User: The target is TsaE, a tRNA threonylcarbamoyladenosine biosynthesis protein from Paracoccaceae: MSAAPFSRTVDLAGPEATDALAQLIEPLLRPGDVLLLDGPVGAGKSHFARALIRARHGAETEVPSPTFTLVQTYGADGDEIWHSDLYRLSQPDEIVELGLEDAFTTAIALVEWPDRLGSLTPEGALTLAFRSTRDGESRTVTLTGNAGWATRLKPLLETLP

The starting design is a 63-residue minibinder: INVAGVKRPFEARIILLRHQGALEAMERVAREYLERYRDHPELVEFFREIFEEQRAKLLRERQ

Structure prediction before any mutation:
């Protein structure tokens, strides 16, 4: 039986803080890691994904929204990020047809609207739950994962008060 | 030394801590980086500049 889930809430008062968080998480990631980006429209999910992709593959990287394509990939063999937005997912078997399930073991996967994964949800994923106030002035993200993620994120967590 | 690889993590940590309102933690991080890289004047100047900029922003936000 796994230990109790690790959970930590971080205040993200604006897009600059979201950029900073992505820059601190990115170097701790490796192929096979899955980040589940949960939250309502406008809460910062896509901004975080874009910042993380740019942290890894270059500040000039164009990161179009995958809302209509469902998946966009960045980088080359052995260093890929797969960015997916499952909001428009029609049927669950599309996840396999798009190659996203295979990416969970071969690439770094950033998944928006992850509840659409259902039973395909990787057990070892890190969840980032984004929330904001109605006026958009205050944002938070709650990081949730297993004990292994608590260890992996230690350099970030030790920075926080 | 990879200068960009040191500057970016420092700046990100200070910015994130400013958004937490955590001045004491910002001071701790700045002190640690200044000591670790004390033999690299260009980095020391950058750390001080970033820290003072972010400290000023935090103090204005508290008004």
């Amino acid at each position: 039986m796994s230990a109790a889930p690790f959970s930590r809430t971080v205040d993200l008062a604006g897009p600059e803080a979201t950029d900073a968080l992505a820059q601190l998480i990115e170097p701790l990631l490796r192929p096979g890691d899955v980040l589940l980006l949960d939250g309502p429209v406008g809460a910062g999910k896509s901004h975080f994904a874009r910042a993380l992709i740019r942290a890894r593959h270059g500040a000039e990287t164009e990161v179009p929204s995958p809302t209509f394509t469902l998946v966009q990939t960045y980088g080359a063999d052995g260093d890929e990020i797969w960015h997916s937005d499952l909001y428009r997912l029609s049927q669950p078997d599309e996840i396999v047809e798009l190659g996203l399930e295979d990416a969970f073991t071969t690439a770094i996967a950033l998944v928006e609207w992850p509840d659409r994964l259902g039973s395909l949800t990787p057990e070892g994923a890190l969840t980032l739950a984004f929330r904001s106030t109605r006026d958009g002035e205050s944002r938070t993200v709650t990081l949730t994962g297993n004990a292994g993620w608590a260890t992996r994120l230690k350099p970030l967590l030790e920075t926080l008060p | 030394i990879n200068v960009a690889g040191v500057k970016r993590p420092f700046e990100a940590r200070i910015i994130l801590l400013r958004h937490q309102g955590a001045l004491e933690a910002m001071e701790r991080v700045a002190r640690e980086y200044l000591e670790r890289y004390r033999d690299h004047p260009e980095l020391v100047e950058f750390f001080r500049e970033i820290f003072e900029e972010q400290r000023a922003k935090l103090l204005r936000e508290r008004q």

How does it sit?

Reply: Every structure and outcome here is computed, and none is measured. The binder's first helix supplies most contacts. Its A12, R13, L16 and L17 cover a largely nonpolar target patch formed by A20, L24, T159 and L160. Binder R18 forms a salt bridge with target E16, binder H19 rests against target A13 and A17, and binder Q20 hydrogen-bonds to the backbone of target D11.

User: Is the binder substitution L17H expected to enhance or reduce affinity?

Reply: It is expected to reduce it sharply. Leucine lies against target T159, whereas the mutant has no reliable placement. A polar ring may suit this spot poorly.

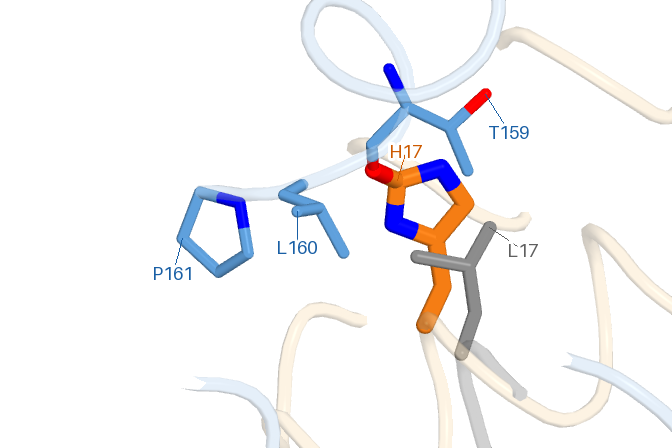
L17H near target T159, L160 and P161, with the old side chain gray, the new one orange and target residues blue. In every panel, a dashed line is a polar contact in that particular model; the text follows the consensus of the predictions, so the two can differ.

User: Does H19M improve affinity?

Reply: No, predicted affinity drops steeply. Histidine covers target A13 and A17, and with methionine the binding arrangement becomes uncertain. A flat ring may fit these small residues better than a flexible chain.

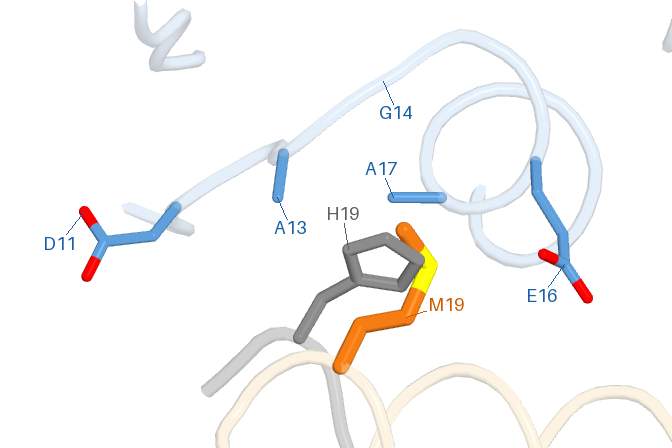
H19M near target A13, G14, E16 and A17.

User: True or false: R8S/Q20F/R28N and the starting design bind about equally.

Reply: False; the mutant is predicted to bind worse, with no clear docking position. It removes side chains that touch target Q23 and hydrogen-bond to the target backbone at D11 and T159. Any of these losses could matter.

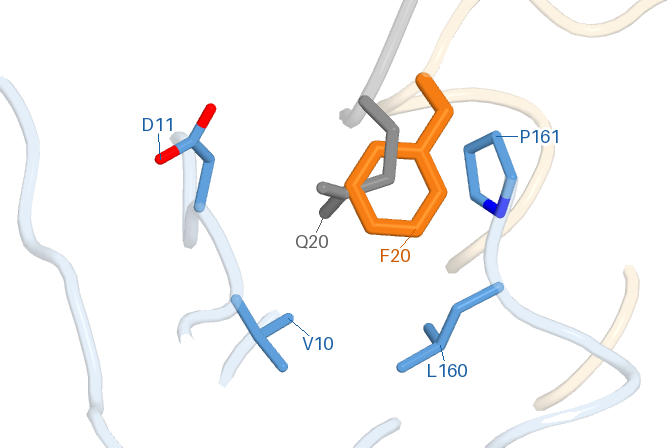
Q20F near target V10, D11, L160 and P161.

User: Tag R13W as better, worse or a tie.

Reply: Better, by a large predicted margin. Tryptophan keeps arginine's contacts with target L24 and T159 and adds P155 and L156, so its broad ring probably buries more nonpolar surface. Binder L16 also gains target L21 and binder L17 gains target L160, although binder I15 leaves target A20. This mutant becomes the working design.

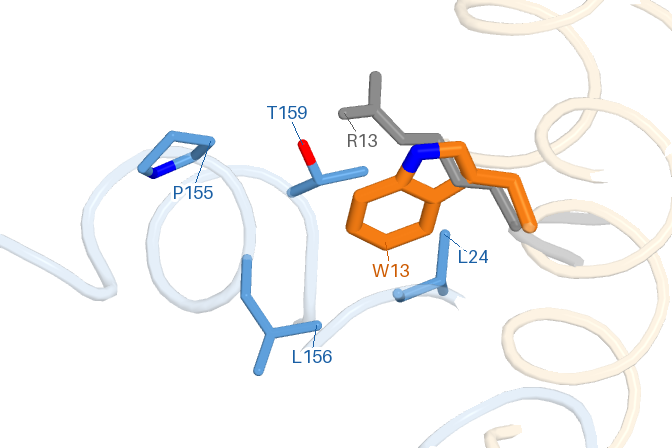
R13W near target L24, P155, L156 and T159.

User: With I1M/R36A/P41E, should we expect improvement?

Reply: Yes, improvement is expected, and all three join the working design. None of these positions consistently touches the target before or after, so contacts do not explain the gain.

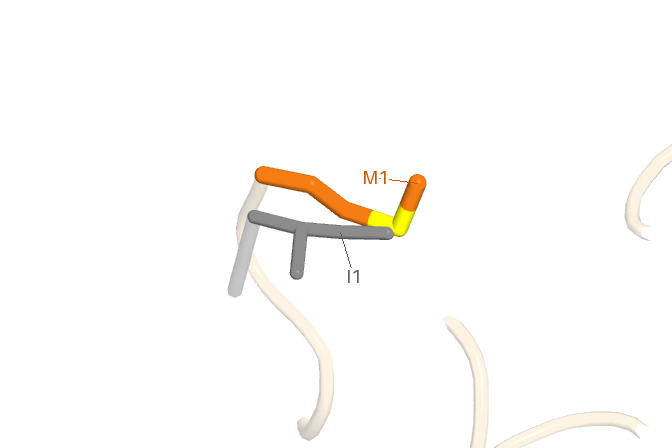
I1M, with no target residue close enough to draw.

User: Sort R8M/A12V/L17A: stronger, weaker or no change?

Reply: Much weaker in the prediction, with no dependable placement. Valine may crowd target A20 and L24, where binder A12 sits, while shortening binder L17 may uncover target T159 and L160. Binder R8 only grazes target Q23 beforehand, but the three effects cannot be separated.

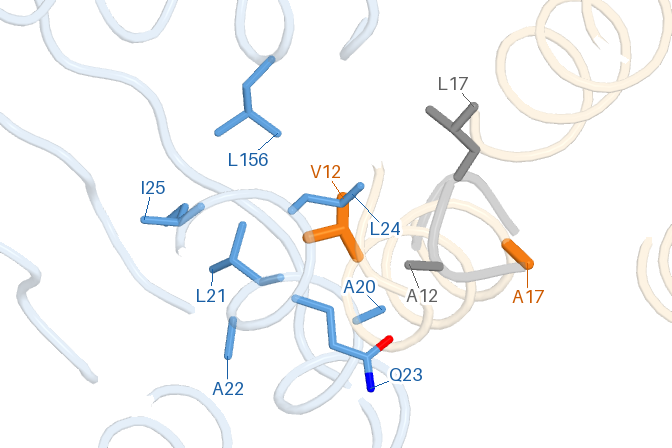
A12V/L17A laid onto the earlier design's pose, near target A20, Q23 and L24.

User: Is P9Q/Q20M/E53K expected to enhance or reduce affinity?

Reply: Neither is expected, so the working design stays. Methionine gives up glutamine's hydrogen bond to target D11 and lies against target L160 and P161. Binder Q9 gains a hydrogen bond to the backbone of target Q23, while binder K53 makes no lasting contact. Gains and losses may cancel.

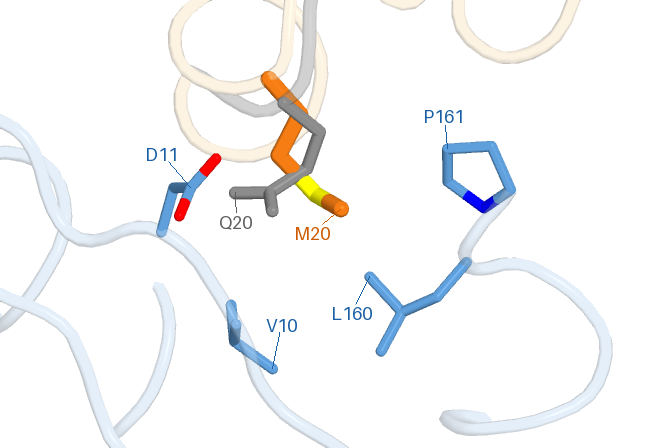
Q20M near target D11, L160 and P161.

User: Does L17Y/Q20V/R28G improve affinity?

Reply: No, predicted affinity falls greatly, and the mutant's position is unresolved. Tyrosine may be too bulky for leucine's place on target T159 and L160, and valine cannot reproduce glutamine's hydrogen bond to target D11. Glycine could also loosen the binder's second helix.

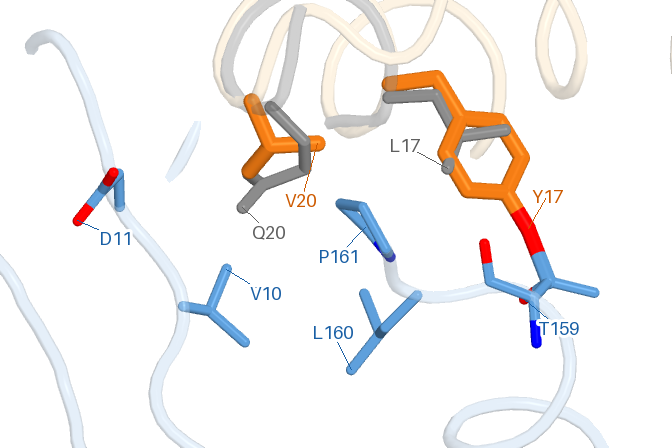
Q20V/L17Y near target D11, T159, L160 and P161.

User: True or false: H19W and the working design bind about equally.

Reply: True, as modelled, and it is not adopted. Tryptophan keeps target A13 and A17 and adds G14, but loses histidine's packing and hydrogen bond with target E16, plausibly an even trade.

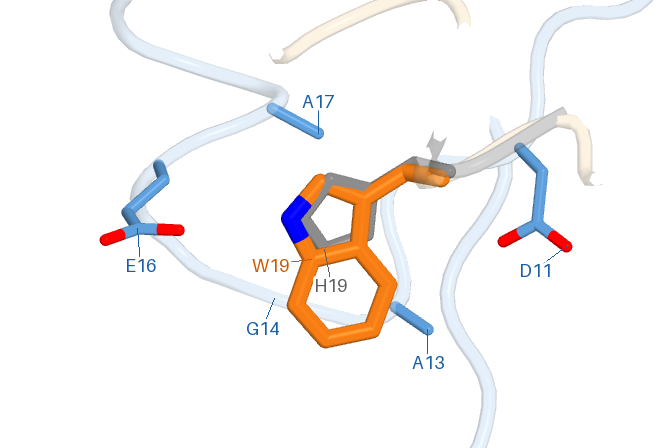
H19W near target A13, G14, E16 and A17.

User: Is A22V better, worse or a tie?

Reply: Worse, by prediction. Both side chains touch target P161 from a binder loop, but binder W13 trades target P155 for L160, binder L16 loses target L24, and binder L17 loses target T159. The branched valine may nudge the first helix aside.

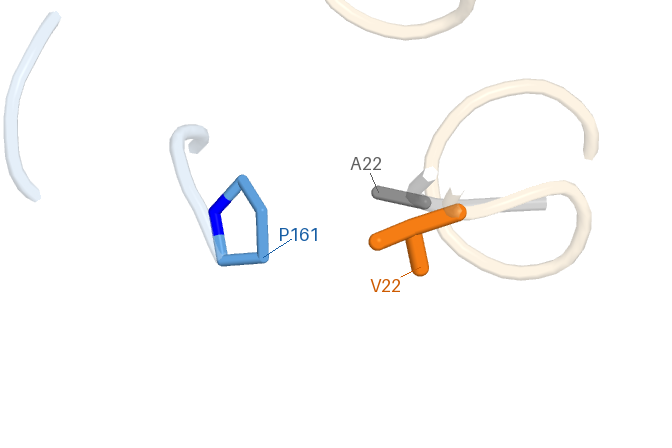
A22V near target P161.

User: Should we expect L16M to improve the binder?

Reply: No, expect a large decline. Methionine keeps leucine's contacts with target L21, L24 and L160 and adds A17 and A20. However, binder H19 loses packing against target E16, as does binder Q20 against target D11. The longer chain may gain contacts at the cost of its neighbours' fit.

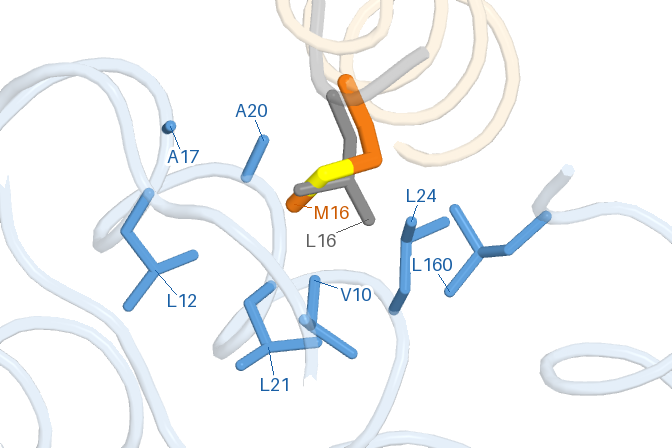
L16M near target A17, A20, L21, L24 and L160.

User: Sort A12L: stronger, weaker or no change?

Reply: Far weaker, as computed. Alanine sits against target A20 and L24, while the mutant finds no convincing fit. There is probably too little room for leucine between the helices.

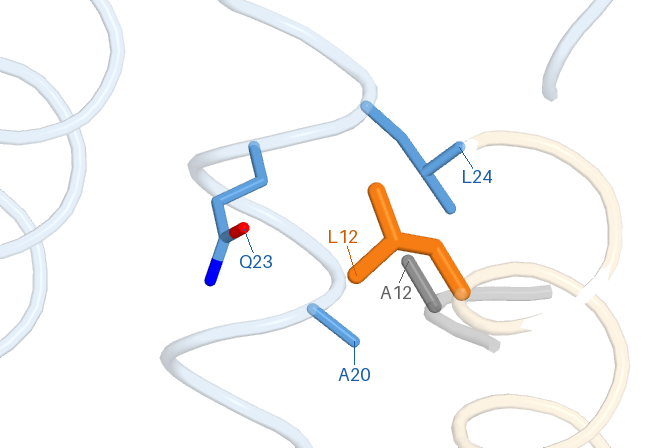
A12L near target A20, Q23 and L24.

User: Is H19Y expected to enhance or reduce affinity?

Reply: It is expected to enhance it. Tyrosine retains histidine's contacts with target A13, E16 and A17, including the E16 hydrogen bond, and adds G14. It seems to combine tryptophan's coverage with histidine's polar interaction. H19Y joins the working design.

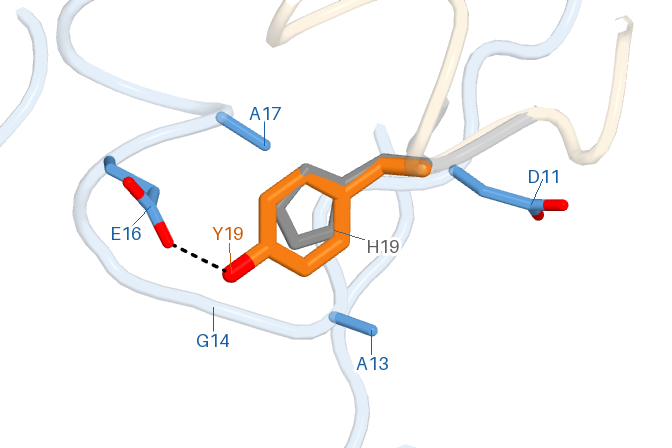
H19Y near target A13, G14, E16 and A17.

User: Does Q20K improve affinity?

Reply: No, predicted affinity drops heavily, and no trustworthy arrangement emerges. Glutamine fits against target D11 and P161 and bonds to the D11 backbone. Lysine's charge may be costly to bury there, despite the nearby aspartate.

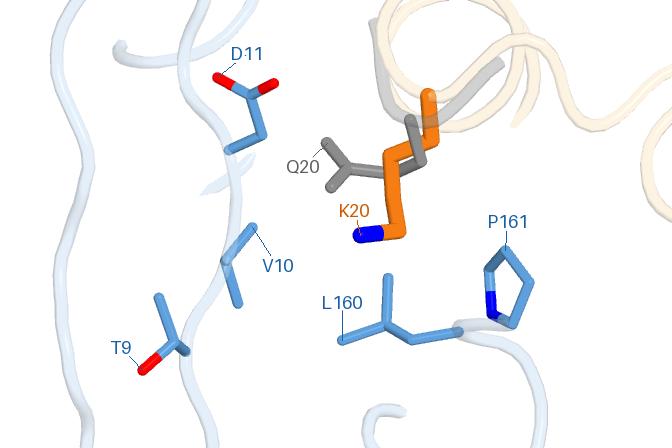
Q20K near target V10, D11 and P161.

User: True or false: Q20T and the working design bind about equally.

Reply: False; the mutant is predicted to bind far worse. Threonine keeps target P161 but loses both the packing and the hydrogen bond at target D11. Although polar, it is probably too short to span this site.

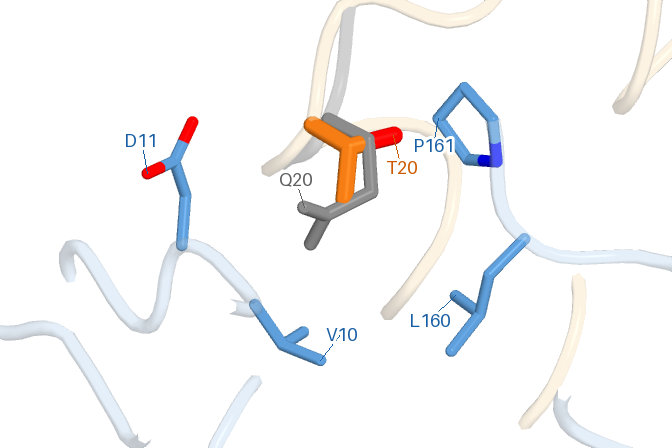
Q20T near target V10, D11 and P161.

User: Tag P9Q/Y19H/E53K as better, worse or a tie.

Reply: Worse, in the prediction. Histidine keeps the hydrogen bond to target E16 but loses target G14. Binder Q9 only brushes the target, and binder K53 has no regular partner there. Reversing H19Y is the likely cost, since that substitution helps on its own.

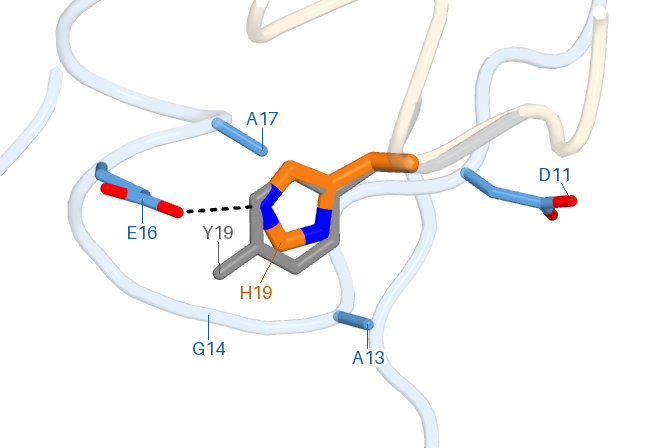
Y19H near target A13, G14, E16 and A17.

User: With A4E/A22S/A25S, should we expect improvement?

Reply: No, expect no meaningful change, so none is kept. Binder S22 touches target P161 as alanine does, binder S25 only skims the target, and binder E4 makes no persistent contact. Binder L17 loses target T159, with no evident net cost.

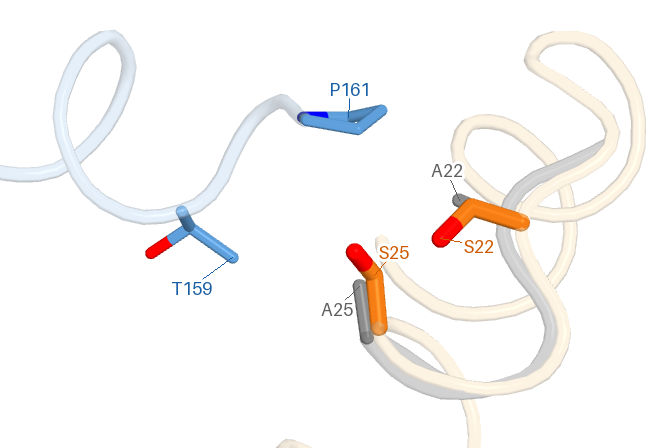
A22S/A25S near target T159 and P161.

User: Which design is best overall?

Reply: The working design carrying I1M/R13W/H19Y/R36A/P41E is predicted to bind far better than the start, with a confidently modelled interface. Its sequence is: MNVAGVKRPFEAWIILLRYQGALEAMERVAREYLEAYRDHEELVEFFREIFEEQRAKLLRERQ

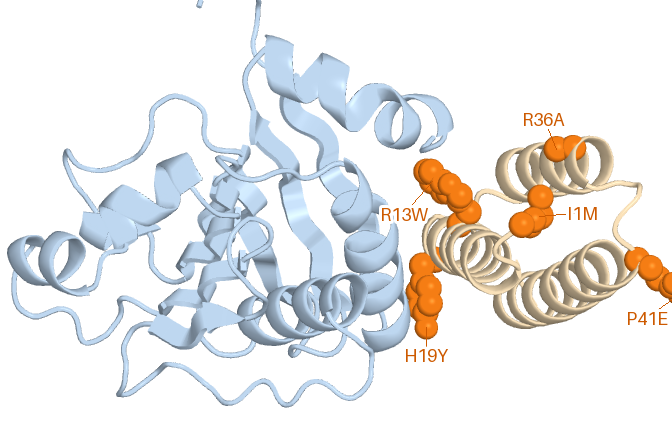
The final complex, with the target pale blue, the binder pale orange and side chains that differ from the start as orange spheres.

User: What does this target want from a binder?

Reply: The predictions favor a helix with closely fitted nonpolar side chains. Binder W13 spreads a large ring across target L24, P155, L156, T159 and L160, supported by leucines at binder positions 16 and 17 and a small alanine at 12.

Further along, they favor an aromatic ring at binder position 19, preferably tyrosine, which hydrogen-bonds to target E16. Binder I15 and R18 also engage that glutamate, though neither is varied. Binder position 20 appears to need a neutral, unbranched chain with reach: glutamine bonds to the backbone of target D11, and methionine ties in one combined mutant. Binder position 22 seems best kept small beside target P161.

On the binder, the predictions argue against extra bulk at 12 or 22, methionine at 16 or 19, histidine at 17, and lysine or threonine at 20.